User: The target is a helix-turn-helix transcriptional regulator from Entomoplasmatales.

Target sequence: MLKTMDLIKELNSPTKIIILCWISKEKIITVDKLVEKTGFNRVNISKQICELHCKEILLREKEGKNNNYYLNPNIHHALISVINNVVAAYHIIDENRGEDYEKTCR

Starting minibinder: NEEEDAEEALQFMRNIVPILGSALKRREKEADEEDEDEEEKEKRIERMMEEVADRLNRIFEVLIEILKEEEQ

In silico complex, binder last:
């Protein structure tokens, strides 16, 4: 049985936090889309995703040849609360930049 | 052990700050490039910082709740 604090330790990575922000926005996403959105190295993204999946923070759903990843709805509510507040803080800054759709890349 | 868990909670908070700081610095650069009223820009940035600070406080509270629950 995993302790919630052990899962918090797993999230202690800038790259994983950014991945979770994109998953929160897109709800379900592939590694390819994450690489496209973040511009990060694909091998690193794949490694981070695999680590989150191994800890059951993310679940995987196969769709054809693609693996789709999404947040596990059954993780401890406190971990969900941490993730939601981190994501909200990040989106507050990002959404204020994105409110001008005509100046941003569409 | 409780001491390791508390240190990890603090480290988690340290990890979040650089991520938000980077986004905030980029926002400040874009605001400077926009021909926006300086008073309105400062109010918008101040409100944004207050909202982010509230989220950070909430995260800290949740981490404390986790630590308390895991003492059992």
């Amino acid at each position: 049985m995993l302790k919630t604090m052990d899962l918090i330790k797993e999230l202690n990575s800038p790259t994983k936090i950014i991945i979770l922000c994109w998953i929160s926005k897109e709800k379900i996403i592939t590694v390819d889309k994450l690489v496209e959105k973040t511009g990060f190295n694909r091998v690193n993204i794949s490694k981070q995703i695999c680590e989150l999946h191994c800890k059951e923070i993310l679940l995987r759903e196969k769709e054809g040849k693609n693996n789709n990843y999404y947040l596990n709805p059954n993780i401890h509510h406190a971990l969900i609360s941490v993730i939601n507040n981190v994501v909200a803080a990040y989106h507050i800054i990002d959404e204020n930049r994105g409110e001008d759709y005509e100046k941003t890349c569409r | 052990n409780e001491e390791e868990d508390a240190e990890e909670a603090l480290q988690f908070m340290r990890n979040i700050v650089p991520i938000l700081g980077s986004a905030l610095k980029r926002r400040e650069k874009e605001a400077d490039e926009e021909d926006e009223d300086e008073e309105e820009k400062e109010k918008r940035i101040e409100r944004m910082m207050e909202e982010v600070a509230d989220r950070l406080n909430r995260i800290f509270e949740v981490l404390i709740e986790i630590l308390k629950e895991e003492e059992q």

Reply: The structures and binding effects are predictions, not measurements, and may be mistaken.

User: What does replacing the binder's Arg27 with Lys do?

Reply: It is predicted to diminish binding. Arg27, in the loop between the binder's two helices, lies against target Asn96 and Arg97. Lysine keeps the charge but yields no reliable placement, so arginine's broader tip may matter. The starting design remains the parent sequence.

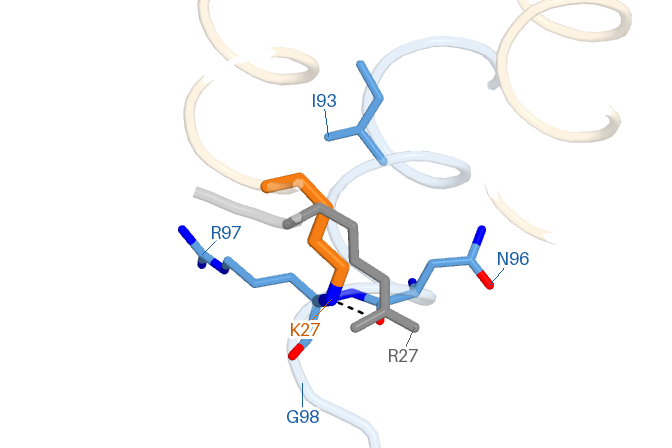
Arg27 to Lys near target Asn96 and Arg97, with the old side chain gray, the new one orange and target residues blue. Each close-up shows one of several predicted models, with close polar atoms joined by dashes; the discussion ignores those that don't recur across predictions.

User: And Arg26 to Lys, in the first helix?

Reply: The predicted effect is neutral. Neither side chain keeps a consistent contact with the target, and the replacement is not kept.

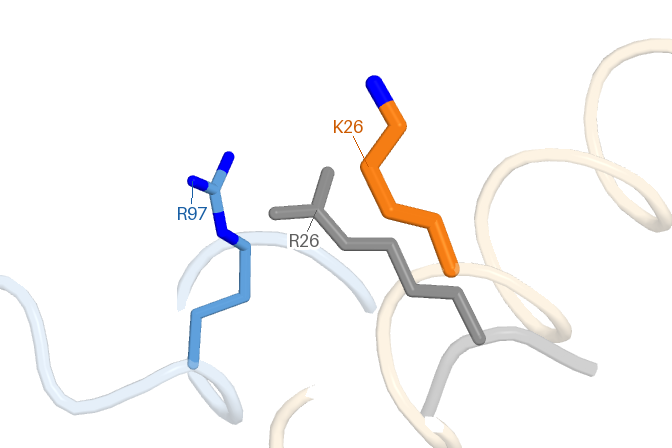
Arg26 to Lys beside target Arg97.

User: What about Ile19 to Leu with Ala23 to Leu?

Reply: The pair is computed to be unfavorable. In the first helix, Ile19 rests on target Pro14, Ile17 and Tyr90, and Ala23 on target Ile93. The mutant's position is uncertain, and neither replacement can be singled out.

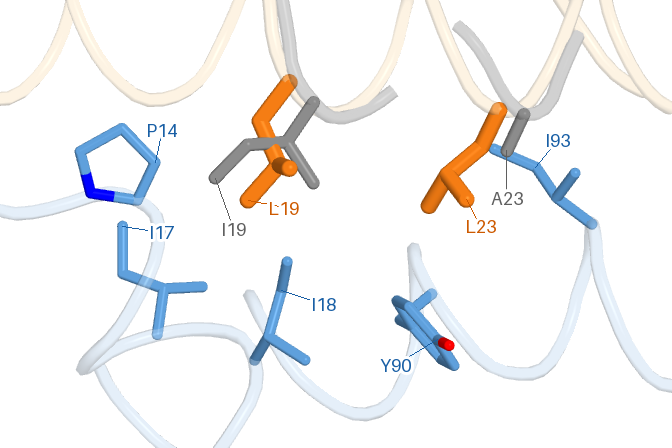
Ile19 to Leu and Ala23 to Leu near target Pro14, Ile17 and Ile93.

User: Leu20 to Glu together with Arg27 to Leu?

Reply: The predicted effect is strongly negative, with no dependable binding arrangement. First-helix Leu20 nestles against target Ala89, Tyr90 and Ile93, where burying a charge is probably costly, though losing Arg27 may contribute.

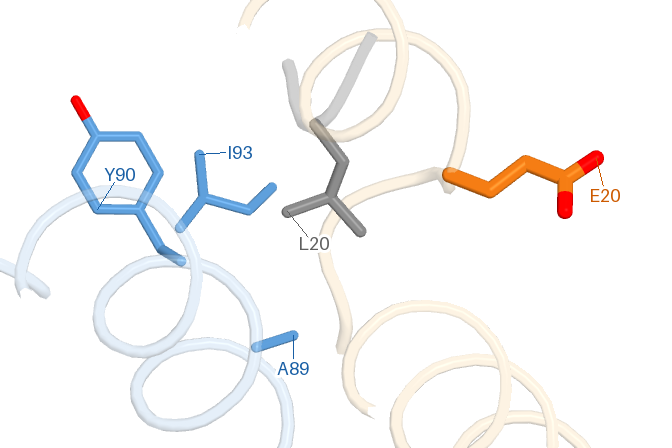
Leu20 to Glu, overlaid on the parent's pose, near target Ala89, Tyr90 and Ile93.

User: How do Asn15 to Phe and Leu67 to Met fare?

Reply: Together they are predicted to diminish binding. First-helix Asn15 meets target Asn12, Ser13 and Pro14, while second-helix Leu67 touches target Met5. A bulky ring may suit that partly polar patch poorly, but the mutant cannot be placed confidently enough to tell.

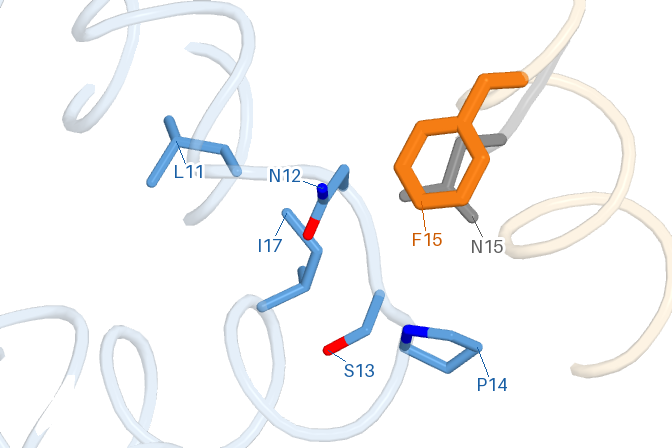
Asn15 to Phe near target Asn12, Ser13 and Pro14.

User: Met48 to Ser plus Glu70 to Tyr, both in the second helix?

Reply: Computed binding is essentially unchanged, so the parent sequence stays. Met48 contacts target Ile93 and Asn96, whereas serine only grazes target Ile92. Tyrosine loses Glu70's hydrogen bonds to the backbone of target Thr4 and Met5. The contacts do not explain why these losses are tolerated.

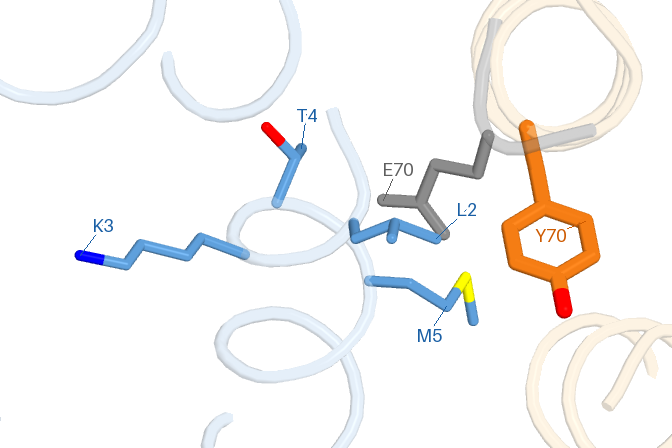
Glu70 to Tyr near target Lys3, Thr4 and Met5.

User: What happens with Phe12 to Tyr?

Reply: This is computed to be highly unfavorable, leaving no trustworthy pose. First-helix Phe12 sits among target Ile8, Leu11, Val82 and Val86. That hydrophobic pocket probably offers neither room nor a hydrogen-bond partner for the added hydroxyl.

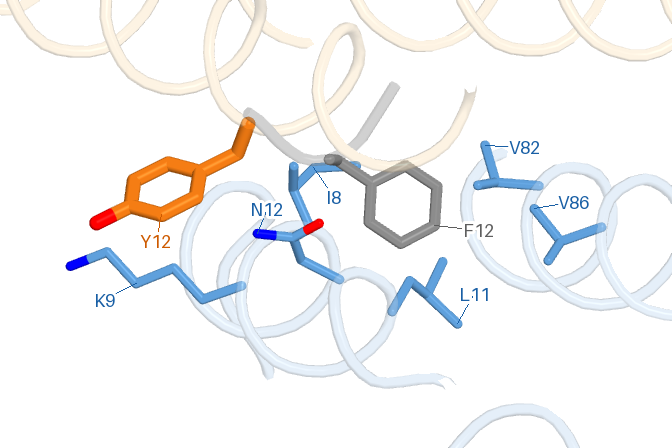
Phe12 to Tyr among target Ile8, Leu11, Val82 and Val86.

User: Ile19 to Met with Glu34 to Asp?

Reply: The predicted effect is negligible, and neither is kept. Methionine retains contact with target Pro14 and Ile17 but not Tyr90. Loop position 34 makes no lasting contact with either acidic side chain.

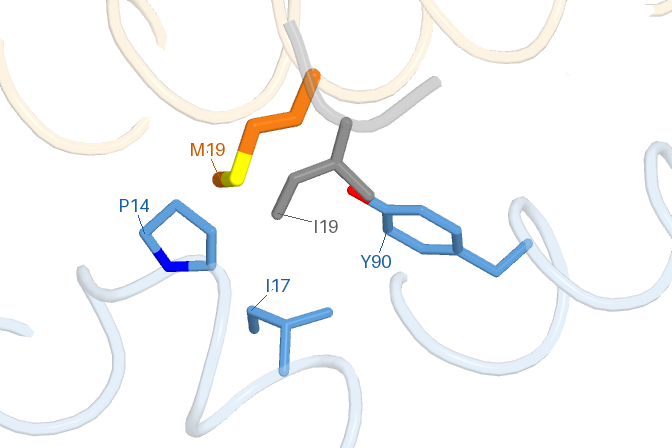
Ile19 to Met near target Pro14, Ile17 and Tyr90.

User: And Glu8 to Ile?

Reply: It is predicted to boost binding. Glu8, early in the first helix, touches target Lys9 and hydrogen-bonds to target Asn12. Isoleucine gives up that bond but contacts target Met5, Ile8 and Lys9, and binder Phe12 now reaches target Asn12. The extra hydrophobic packing apparently outweighs the lost bond. This mutant becomes the parent sequence.

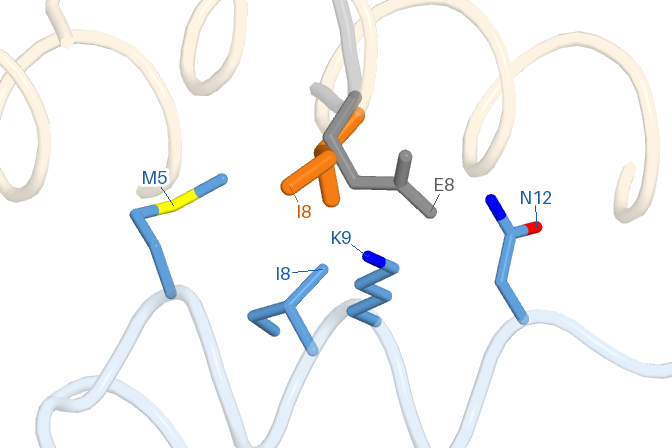
Glu8 to Ile near target Met5, Ile8, Lys9 and Asn12.

User: What about Ala23 to Leu with Ile66 to Val?

Reply: The predicted effect is strongly positive. The binder shifts, and position 23 trades alanine's contact with target Ile93 for leucine's with target Pro14, Ile17, Ile18 and Phe40. In the second helix, Val66 keeps target Thr4 and Met5 but loses Ala78. Filling the hydrophobic patch with leucine is a plausible explanation, although the two replacements are not separated. Both join Ile8 in the new parent sequence.

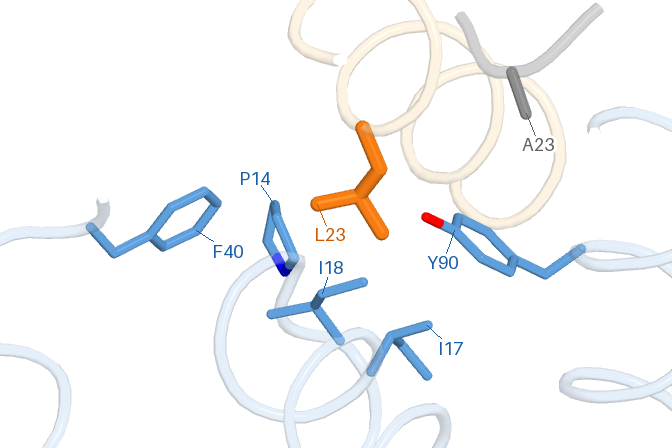
Ala23 to Leu, with the old binder overlaid on the new pose, near target Pro14, Ile17, Ile18 and Phe40.

User: How does Met48 to Val compare with that parent?

Reply: It is computed to be very unfavorable. Valine keeps target Ile93 and Asn96 but loses Ile92, and binder Leu23 slips off target Pro14 and Phe40. Size alone is an incomplete explanation, since serine is tolerated in the earlier double mutant. Valine's branching near the backbone may suit this helix poorly.

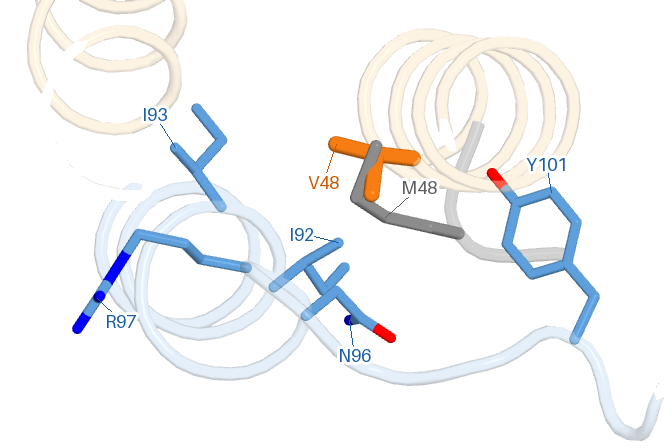
Met48 to Val near target Ile92, Ile93 and Asn96.

User: Ile16 to Leu and Leu63 to Ser?

Reply: These are predicted to diminish binding sharply. First-helix Ile16 rests on target Val86, while leucine merely brushes target Ile17. Second-helix Leu63 presses against target Ile8, which the small, polar serine hardly reaches. Hydrophobic packing thins at both sites, so either could be responsible.

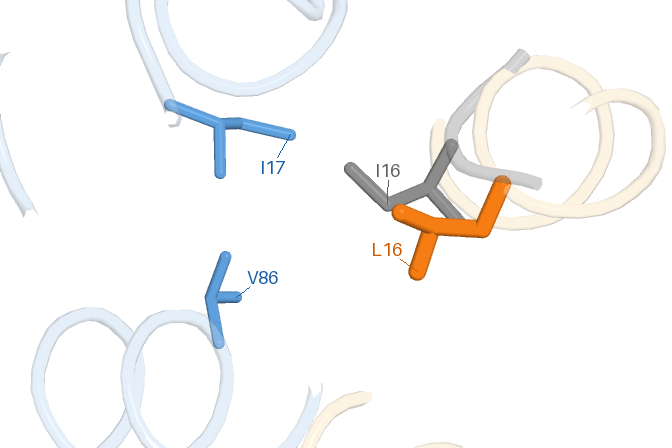
Ile16 to Leu near target Ile17 and Val86.

User: What does Arg55 to Asn do?

Reply: Its predicted effect is strongly negative. In the second helix, both side chains hydrogen-bond to target Asn85, but the shorter asparagine misses target Ala88. Binder Leu23 also loses target Phe40. Arginine's reach seems to matter beyond the hydrogen bond.

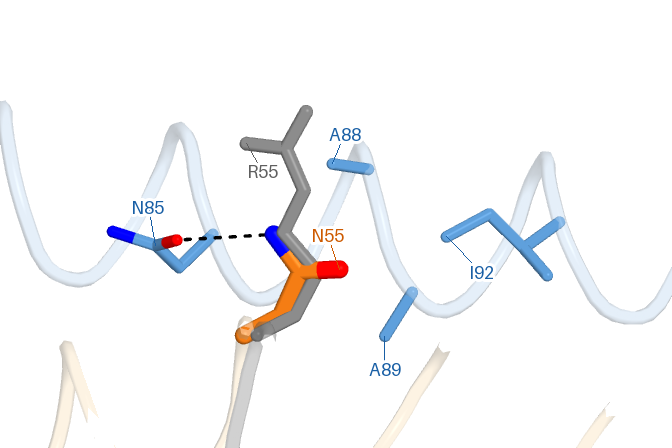
Arg55 to Asn near target Asn85 and Ala88.

User: Arg27 to Lys on this parent, along with Ile59 to Met?

Reply: The combination is computed to be highly unfavorable. Arg27 now forms a salt bridge with target Asp94 and a hydrogen bond to target Tyr90. Lysine keeps the bridge and bonds to target Arg97 through backbone, but loses Tyr90. Second-helix position 59 contacts target Val82, Asn85 and Val86 either way. This mutant alone cannot apportion the cost.

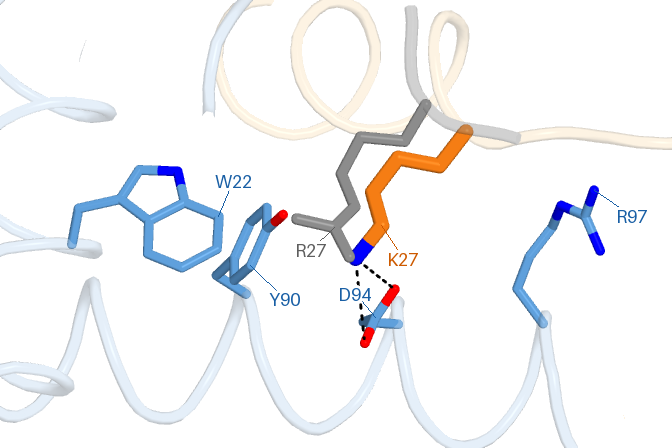
Arg27 to Lys near target Tyr90, Asp94 and Arg97.

User: And Ile59 to Met by itself?

Reply: Alone, it is predicted to diminish binding greatly, so it could account for the preceding result. Methionine touches the same target residues, and the contacts do not explain the drop. The more rigid isoleucine may simply fit better.

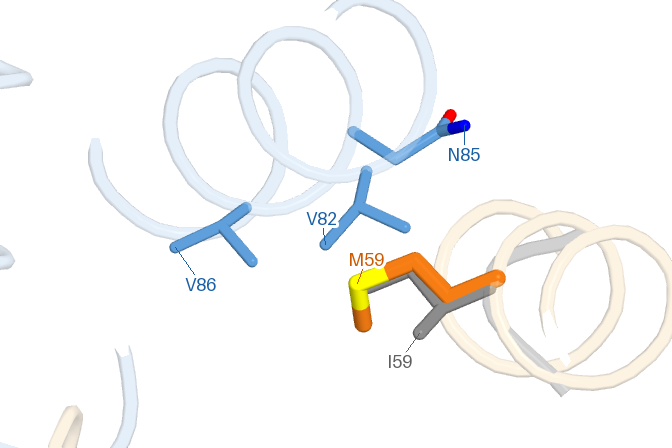
Ile59 to Met near target Val82, Asn85 and Val86.

User: Ile16 to Phe with Arg44 to Asp?

Reply: The predicted effect is severely negative, and the mutant's placement is unreliable. Phenylalanine may crowd target Val86, while aspartate is probably too short to replace second-helix Arg44's hydrogen bond to the backbone of target Asn96.

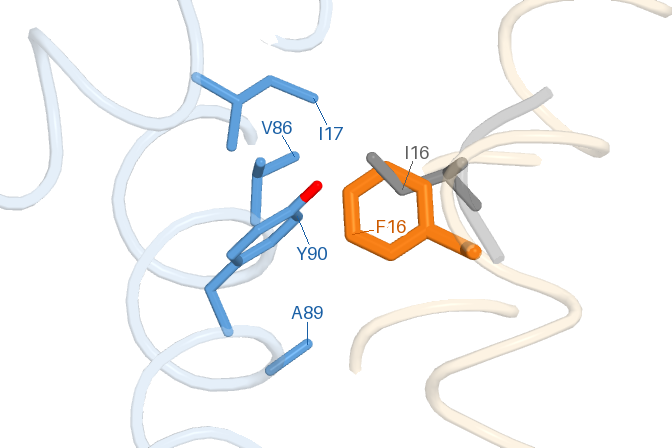
Ile16 to Phe near target Ile17 and Val86.

User: What about Ile16 to Glu with Lys29 to Arg?

Reply: This pair is computed to be very unfavorable, with no convincing pose. Loop residue Lys29 touches target Glu99, and arginine preserves its charge. Putting an acid against hydrophobic target Val86 is the likelier problem, though that is an inference.

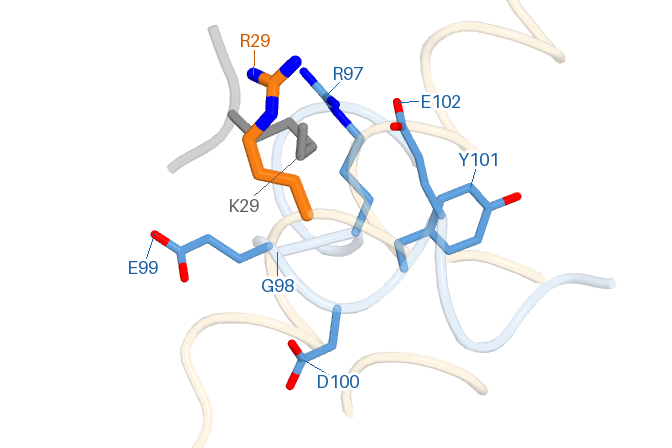
Lys29 to Arg, overlaid on the parent's pose, near target Glu99.

User: Ile19 to Leu on its own?

Reply: It is predicted to diminish binding substantially. Ile19 contacts target Ser13, Pro14 and Ile17, but leucine keeps only Ile17, and binder Leu23 loses Pro14 too. Covering that proline may be what matters, since methionine retains it in an earlier neutral mutant.

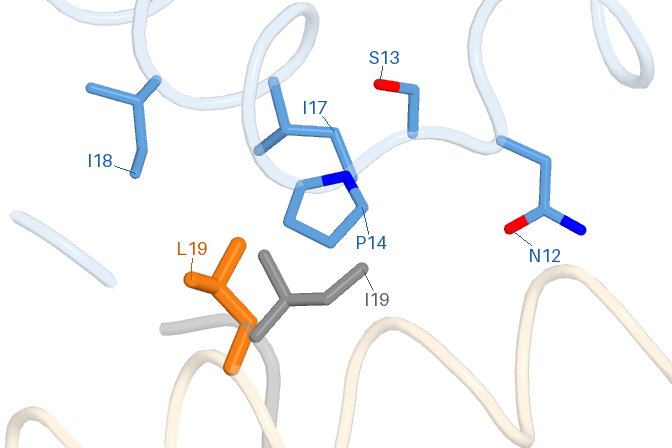
Ile19 to Leu near target Ser13, Pro14 and Ile17.

User: And Phe12 to Ile with Arg47 to Glu?

Reply: The predicted effect is strongly negative, leaving the pose uncertain. Second-helix Arg47 has no persistent target contact, so the likelier cause is isoleucine underfilling Phe12's pocket at target Ile8, Leu11, Val82 and Val86. The charge reversal could still contribute.

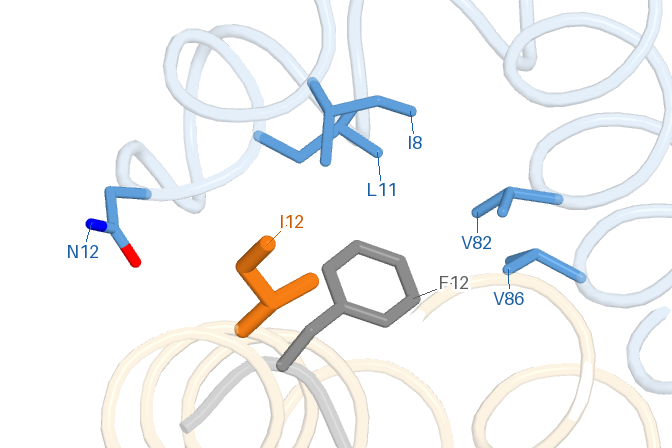
Phe12 to Ile among target Ile8, Leu11, Val82 and Val86.

User: Which design comes out best, and what does this target want?

Reply: The best carries Glu8 to Ile, Ala23 to Leu and Ile66 to Val. It is predicted to bind far better than the start, with a confidently modelled interface.

Final sequence: NEEEDAEIALQFMRNIVPILGSLLKRREKEADEEDEDEEEKEKRIERMMEEVADRLNRIFEVLIEVLKEEEQ

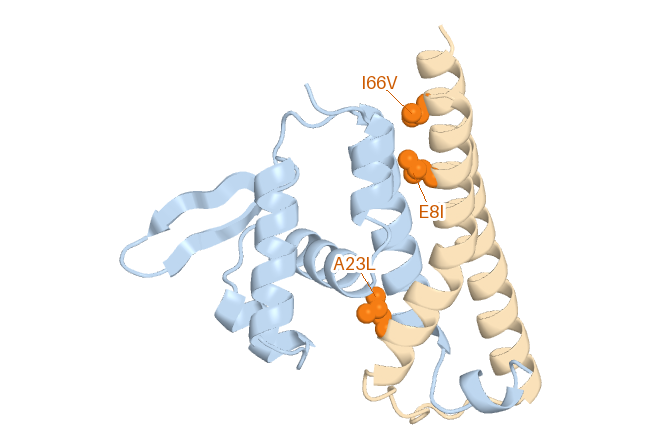
The final complex, with the target pale blue, the binder pale orange and the replaced side chains as orange spheres.

The predictions favor closely fitted hydrophobic side chains along the binder's first helix: Ile8 against target Met5, Phe12 in the pocket by target Val82 and Val86, Ile19 over target Pro14, and Leu23 reaching target Ile18 and Phe40. On the second helix, they favor Met48 by target Ile92 and Ile59 against target Val82 and Val86. Long arginines supply polar contacts, binder Arg55 with target Asn85 and binder Arg27 with target Tyr90 and Asp94. Binder Ile16, Leu20 and Leu63 also look worth keeping, though that evidence, like the case for Leu23, comes from paired replacements.

The predictions argue against charges or hydroxyls in the hydrophobic patches and against shortening Arg55. They also warn against assuming similar side chains are interchangeable: Leu at binder position 19, Val at 48 and Met at 59 each carry a large computed cost.